Side-chain chemistry at a nanobody interface with a DUF7673 protein

The target was a DUF7673 domain-containing protein from Xanthomonadaceae. Its site spanned several helices and loops, including the C-terminal tail, and mixed acidic side chains with aromatic and aliphatic surface. All structures and binding effects described here were predicted by computation, and none was measured.

Target sequence: MNEKTKAALERLLAVAGYDSGQSRRVTDFLLSWWNAESCGKFDPTDMWGLDGDIRVDVVTVLIFIASHQTYPDTLGYGREFERLVAEWRPHLVNKY

Starting nanobody: EVQLVESGGGLVQAGGSLRLSCVASGITSDLGRMAWYRQPPGNERDWVATIYTSYVIYADSVKGRFTVSRDNAKNTLYLQMNSLEPEDTATYYCWDGYNNIWGQGTLVTVSS

A model of the two together, with the target as the first chain:
């Protein structure tokens, strides 16, 4: 993962850390990559509710996903994404 | 090189239980995302459950009946299947999400 894509992903993770309508939309995108079958699929029209720079970051990460078969935990972001699930999809968490 | 071998499949009556095992060999990194999938005869492969570092997420169709666990000392992922139904009949596959490696599968047949 190159520095441009890494920076875009890290900016998206920061946006997802807030409690705004943009935070929800970015989280929906990120979690669709994490586990679309349980966390939900990405709705592209959610990008209409994002600021332009955030939208560009979503597209940058989406291009990376399209060209690689790699999940965020393999890239070293597992804890960040597990936290997003716990915060935004708490009903899915079954601790073991 | 990472290899996954599933076992524990067989014939069981409806309402019965089975425990599947997936033994991983050649592990060189921290354990992480692993999953169970199943492919019913003549159908697409369906997601069953994914185990992450701190929790498990289940498909709605198996939640409450199936339990995933992991024994790190044995590098083994388990699938405990209870209250089995004929529609649970499938070849069950183990998947290592870090290495994108699949096992060969183990057949589960649930008779009425």
């Amino acid at each position: 993962m190159n520095e441009k894509t890494k920076a875009a992903l890290e900016r998206l993770l920061a946006v997802a850390g807030y409690d705004s309508g943009q935070s929800r939309r970015v989280t929906d995108f990120l979690l669709s990559w994490w586990n679309a079958e349980s966390c939900g699929k990405f709705d592209p029209t959610d990008m209409w509710g994002l600021d332009g720079d955030i939208r560009v970051d979503v597209v940058t990460v989406l291009i990376f996903i399209a060209s690689h078969q790699t999940y965020p935990d393999t890239l070293g972001y597992g804890r960040e994404f597990e936290r997003l699930v716990a915060e935004w999809r708490p009903h899915l968490v079954n601790k073991y | 090189e990472v290899q996954l071998v599933e076992s524990g499949g067989g014939l069981v009556q409806a309402g019965g239980s089975l425990r599947l095992s997936c033994v991983a060999s050649g592990i060189t990194s921290d354990l992480g995302r692993m999953a169970w999938y199943r492919q019913p005869p003549g159908n697409e492969r369906d997601w069953v459950a994914t185990i992450y570092t701190s929790y498990v997420i289940y498909a709605d169709s198996v939640k409450g009946r199936f339990t995933v666990s992991r024994d790190n000392a044995k590098n083994t992922l388990y699938l405990q299947m209870n209250s089995l139904e004929p529609e649970d009949t499938a070849t069950y596959y183990c998947w290592d999400g870090y290495n994108n490696i699949w096992g060969q599968g183990t057949l589960v047949t649930v008779s009425s």

Residues are numbered sequentially along each chain, without an antibody numbering scheme. At the start, binder CDR2 lay against target E82 and the tail from L92 to Y96. Binder R33 in CDR1 formed a salt bridge with target D73, framework W47 rested on target E37 and S38, and CDR3 met target Y71 and T74. Each variant was made from, and compared with, the best design so far, called the template, which changed only where stated.

S54W, in CDR2, reduced predicted binding. Serine had hydrogen bonded to target E82 through both side chain and backbone, and the variant had no reliable pose. The large indole may not have fitted the loop as it then stood.

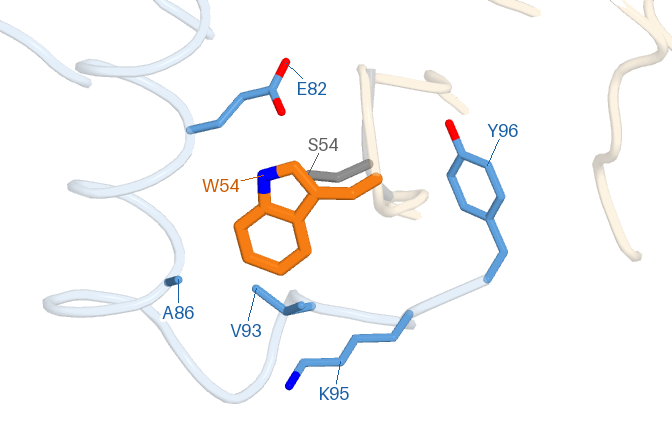
S54W near target E82, A86, V93, K95 and Y96, with the old side chain gray, the new one orange and target residues blue. Dashes in these pictures mark polar contacts in a single prediction; only those that persist from model to model count as bonds in the text.

G97R, in CDR3, ranked lower. Glycine had only grazed target Y71 and T74, and the arginine variant could not be placed with confidence. Although target D73 offered a negative charge nearby, the position probably lacked room for a long side chain or needed glycine's flexibility.

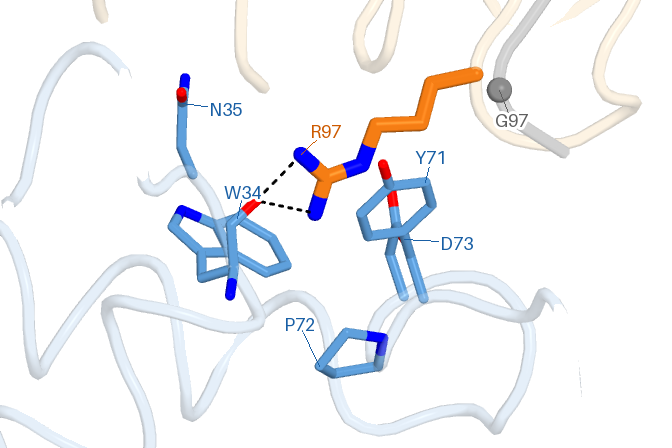
G97R beside target W34, Y71 and D73.

With Y55F, in CDR2, predicted affinity rose sharply, and this variant became the template. Phenylalanine lay against target E82, V85 and V93, as tyrosine had. Elsewhere, binder Y52 and Y98 gained hydrogen bonds to target S38 and T74, respectively, while binder R33 lost some packing and K63 lost its bond to target H91. Removing the hydroxyl plausibly spared the cost of burying a polar group against the valines.

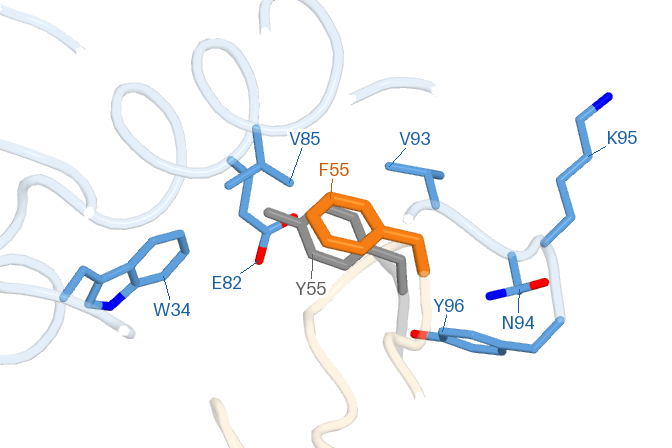
Y55F among target W34, E82, V85 and V93.

F55L made predicted binding much weaker. The ring's contacts with target E82, V85 and V93 gave way to an uncertain pose. Leucine is also hydrophobic, so this patch seemed to need the size or flat face of an aromatic ring.

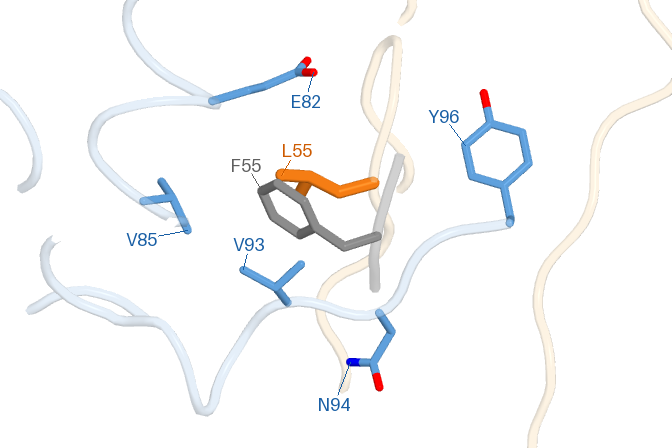
F55L beside target E82, V85 and V93.

R33D+Y52M+Y98Q, spanning all three CDRs, was predicted to be strongly deleterious. Aspartate put a like charge where arginine had paired with target D73. The other substitutions removed rings that had rested on target W34, N35 and E82 (binder Y52) and on D73 and T74 (binder Y98). No dependable pose emerged, and the effects could not be separated.

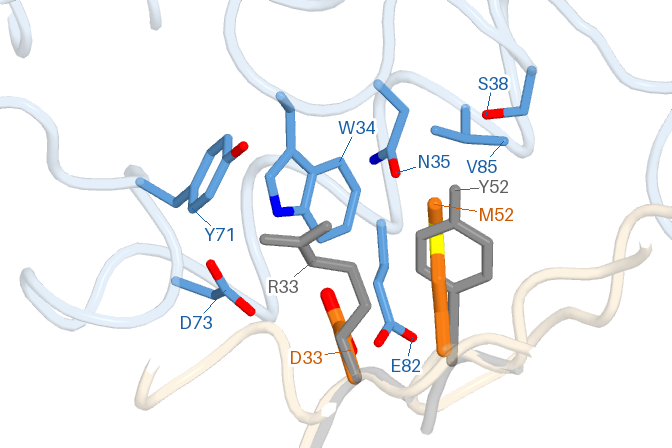
R33D and Y52M, overlaid on the template's pose, near target W34, N35, D73 and E82.

R33S+F55I+I57M ranked far lower. Serine could not keep the salt bridge to target D73, isoleucine replaced the ring against target V85 and V93, and flexible methionine replaced a branched side chain on target S38 and L92. The binding geometry was unresolved. F55L suggested that losing the ring contributed, though any of these substitutions could have mattered.

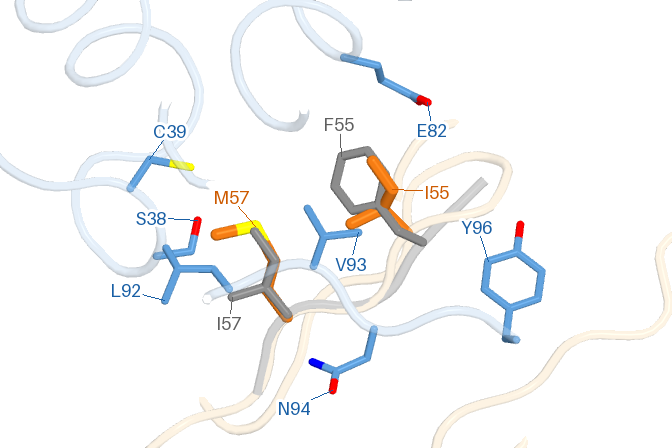
F55I and I57M, overlaid on the template's pose, near target S38, E82, L92 and V93.

Predicted affinity fell steeply with W95F, in CDR3. Tryptophan had leaned on target Y71, and the phenylalanine variant found no convincing placement. Aromatic character alone was apparently insufficient, perhaps because the broader indole reached the target better or supported the binder's own loop.

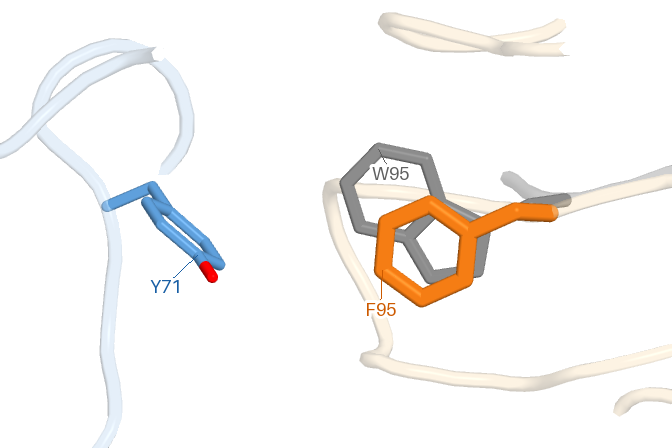
W95F next to target Y71.

T53M+F55R+Y98Q greatly reduced predicted binding. Methionine lacked the hydroxyl with which binder T53 had bonded to target E82, arginine brought charge to the patch at target V85 and V93, and glutamine removed the ring lying on target D73 and T74. Each was a plausible cost, but the modelled complex was too uncertain to distinguish them.

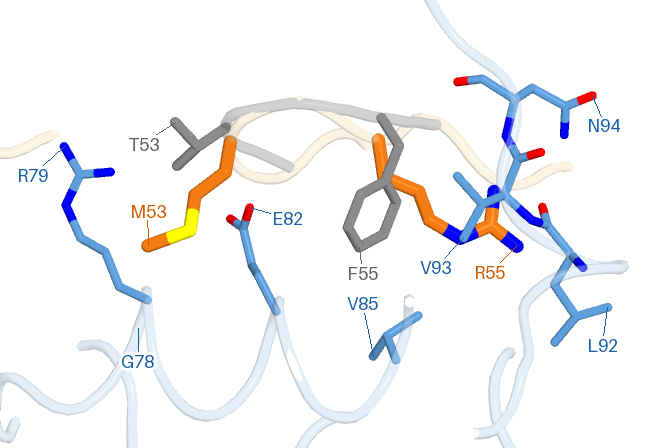
T53M and F55R, overlaid on the template's pose, near target R79, E82, V85 and V93.

S54G weakened predicted binding. Serine's hydrogen bond to target E82 disappeared, and glycine made only glancing contact with target E82, K95 and Y96. The likely cost was giving up a polar interaction without gaining any packing in return.

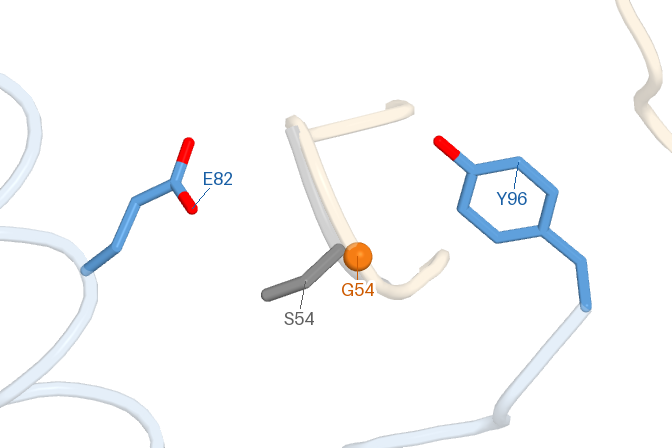
S54G beside target E82 and Y96.

Y52F, in CDR2, was predicted to be about neutral and was not carried forward. Phenylalanine preserved the packing against target W34, N35 and E82 and the backbone hydrogen bond to target Y96, but lost the bonds to target N35 and S38. Those apparently added little, as can happen when water is an equally good partner.

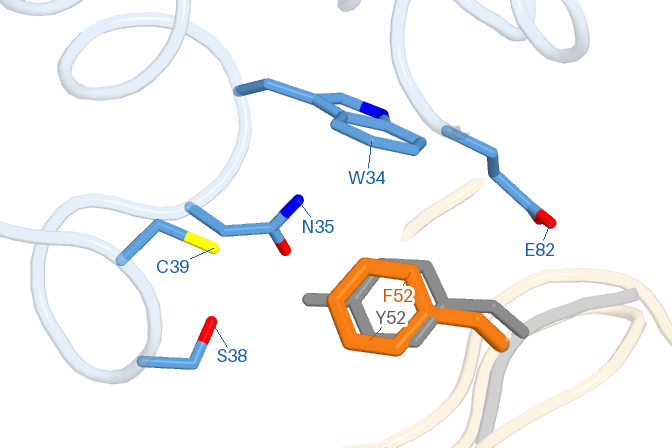
Y52F among target W34, N35, S38 and E82.

For R33Y+I51M+Y52F, predicted binding was much weaker. The variant gave up the charge facing target D73, altered the CDR2 side chain against target Y96, and had no trustworthy pose. Since Y52F alone had been tolerated, suspicion fell on the other substitutions or on the combination.

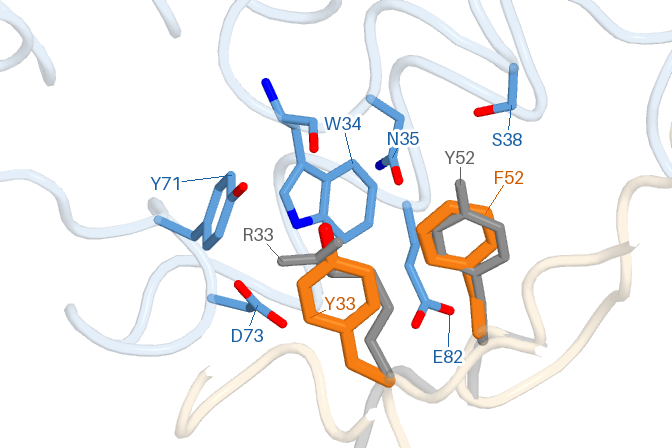
R33Y and Y52F, overlaid on the template's pose, near target W34, N35, S38 and D73.

I51Y+G97S+Y98F ranked far below the template. It enlarged the residue touching target Y96, added a side chain near target Y71 and T74, and removed the hydroxyl from the ring on target D73 and T74. Crowding was possible, but without a settled pose the contacts offered no firm explanation.

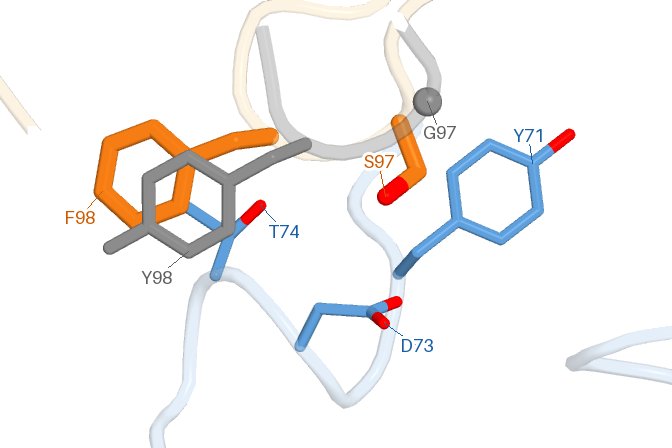
G97S and Y98F beside target Y71, D73 and T74.

Y52G+S54W+N99R greatly improved predicted binding and became the template. Binder G52 gave up the ring's contacts but kept its backbone hydrogen bond to target Y96. Binder W54 exchanged serine's bond to target E82 for packing against target A86, V93 and K95 and a backbone-to-backbone bond with Y96. In CDR3, where asparagine had made no steady contact, R99 merely brushed target T74. Binder T50 now reached target W34, while binder I57, Y58 and Y98 lost some packing.

S54W alone had ranked lower, so its effect seemed to depend on context. Glycine at 52 may have given the loop the room or flexibility to seat the indole. However, positions 55 and 99 also differed from that earlier variant, and no single substitution could be credited.

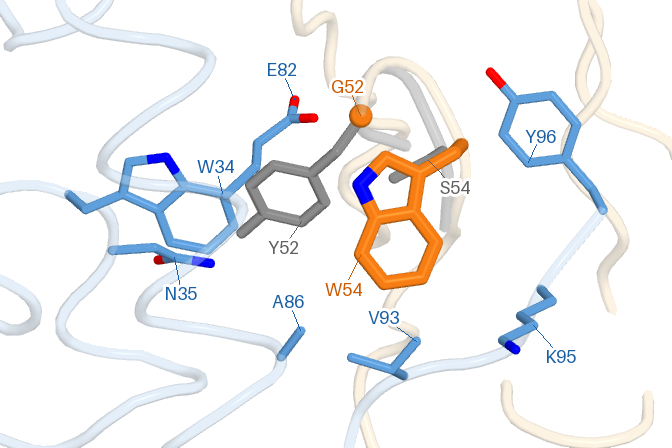
Y52G and S54W among target W34, A86, V93, K95 and Y96.

With G52Y+W54S+F55Y, predicted affinity fell sharply. Restoring the starting CDR2 recovered hydrogen bonds to target N35 and E82, and binder Y55 bonded to the backbone of target E82, but the indole's contacts with target A86, V93 and K95 were gone. Nonpolar packing appeared to be worth more here than the added polar bonds.

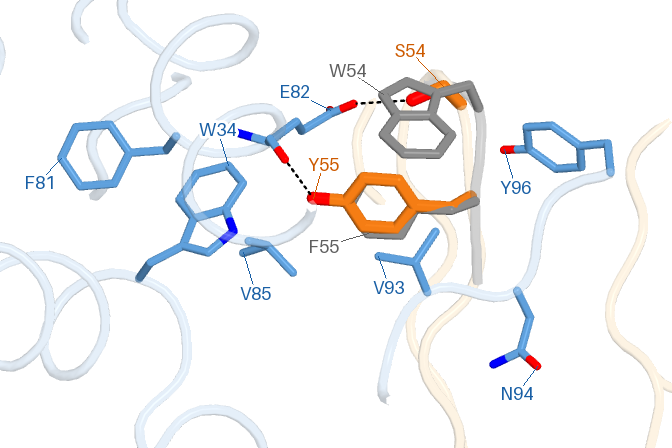
W54S and F55Y near target E82, V85, V93 and Y96.

R33I was predicted to be highly deleterious. Arginine had packed against target W34 and D73, bonding to the backbone of the former and pairing with the charge of the latter. Isoleucine's side chain could make neither polar interaction, which may explain why no clear pose was found.

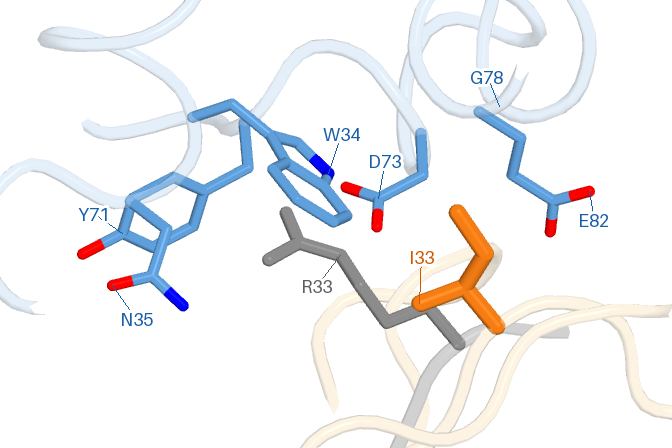
R33I beside target W34, N35 and D73.

N100L, in CDR3, ranked lower. Asparagine's hydrogen bond to the backbone of target Q69 was replaced by packing against target T70 and Y71, and binder G97 lost its backbone bond to target T74. New contacts from binder T50, I57 and Y58 seemingly did not make up for these polar losses.

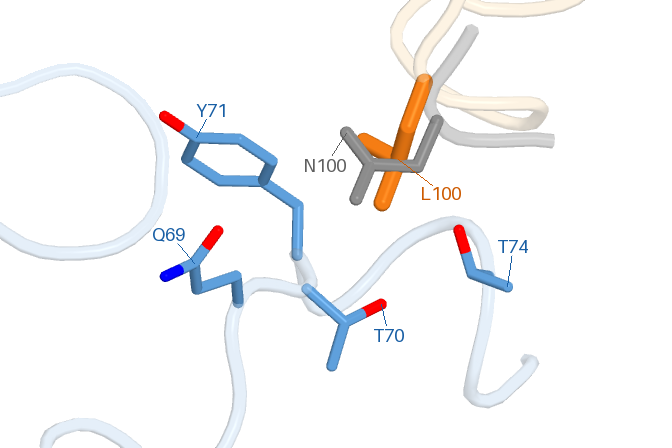
N100L near target Q69, T70, Y71 and T74.

R33Y on its own greatly weakened predicted binding. The salt bridge to target D73 was no longer possible, and the binder's placement became uncertain. Tyrosine can donate a hydrogen bond, but its rigid ring probably could not direct the hydroxyl toward target D73 or the W34 backbone.

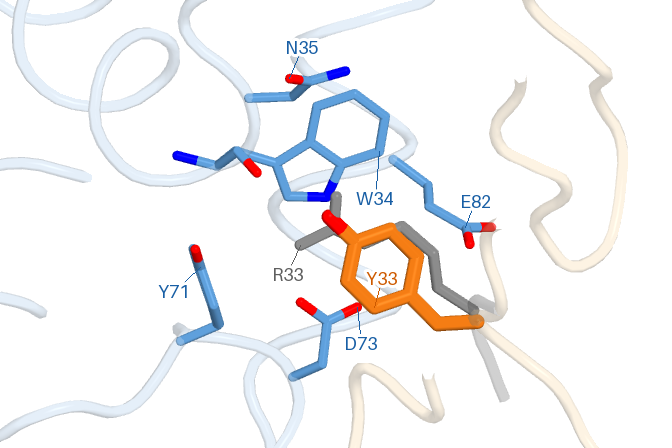
R33Y, overlaid on the template's pose, near target W34, N35 and D73.

Predicted binding was much reduced by G52K+W54K+I57H. Lysines replaced both the glycine and the indole lying on target A86, V93 and K95, while histidine replaced the isoleucine against target W34 and L92. No reliable complex was obtained. Charged and polar groups probably suited this largely nonpolar surface poorly, though their individual costs were unknown.

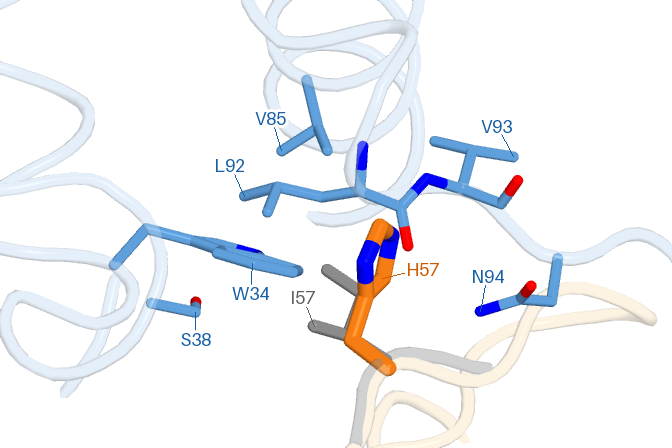
I57H, overlaid on the template's pose, near target W34, S38 and L92.

With R33Q, predicted affinity rose, and the variant became the template. Glutamine kept the packing against target W34 and D73 and the bond to the W34 backbone. In place of the salt bridge, its side chain hydrogen bonded to target N35 and D73, and its backbone also bonded to D73. Binder T50 gained bonds to target N35 and S38, although binder I57 lost contact with target W34 and G97 lost its bond to target T74. Well-placed hydrogen bonds thus seemed to matter more than positive charge at position 33.

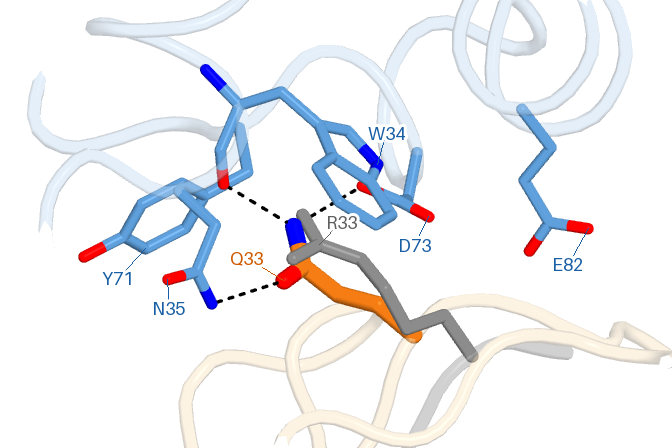
R33Q among target W34, N35 and D73.

The best design overall was R33Q+Y52G+S54W+Y55F+N99R, which ranked far higher than the start and had a confidently predicted interface.

Final nanobody: EVQLVESGGGLVQAGGSLRLSCVASGITSDLGQMAWYRQPPGNERDWVATIGTWFVIYADSVKGRFTVSRDNAKNTLYLQMNSLEPEDTATYYCWDGYRNIWGQGTLVTVSS

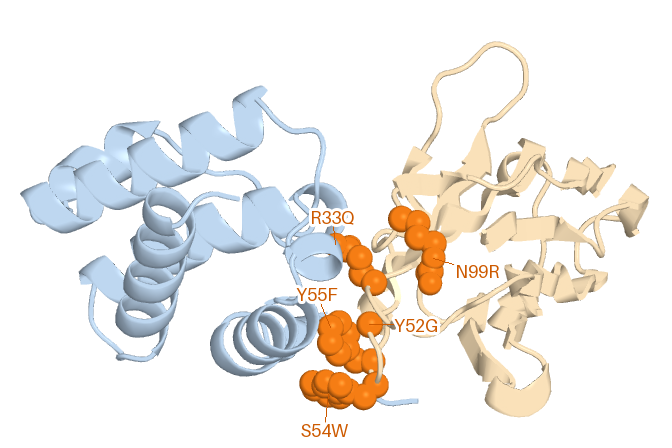
The whole final complex, with the target pale blue, the binder pale orange and side chains that differ from the start as orange spheres.

Against this target, the predictions favored an aromatic CDR2 lying along the last helix and the tail. Binder F55 covered target W34, E82, V85 and V93, and outranked both tyrosine and leucine. Binder W54 covered target A86, V93 and K95, but was favored only in a design that also carried G52, F55 and R99. Around them, binder T53 hydrogen bonded to target E82, and the backbones of G52, W54 and V56 bonded to the target's tail.

At binder position 33, the predictions favored a flexible hydrogen-bonding side chain facing target W34, N35 and D73, with glutamine ahead of arginine and both far ahead of isoleucine or tyrosine. In CDR3 they favored tryptophan at 95 against target Y71, glycine at 97 and asparagine at 100. They argued against shrinking the ring at 95, putting a long charged side chain at 97, replacing the amide at 100 with a nonpolar group and, on the less direct evidence of combined substitutions, bringing charge into the hydrophobic face of CDR2.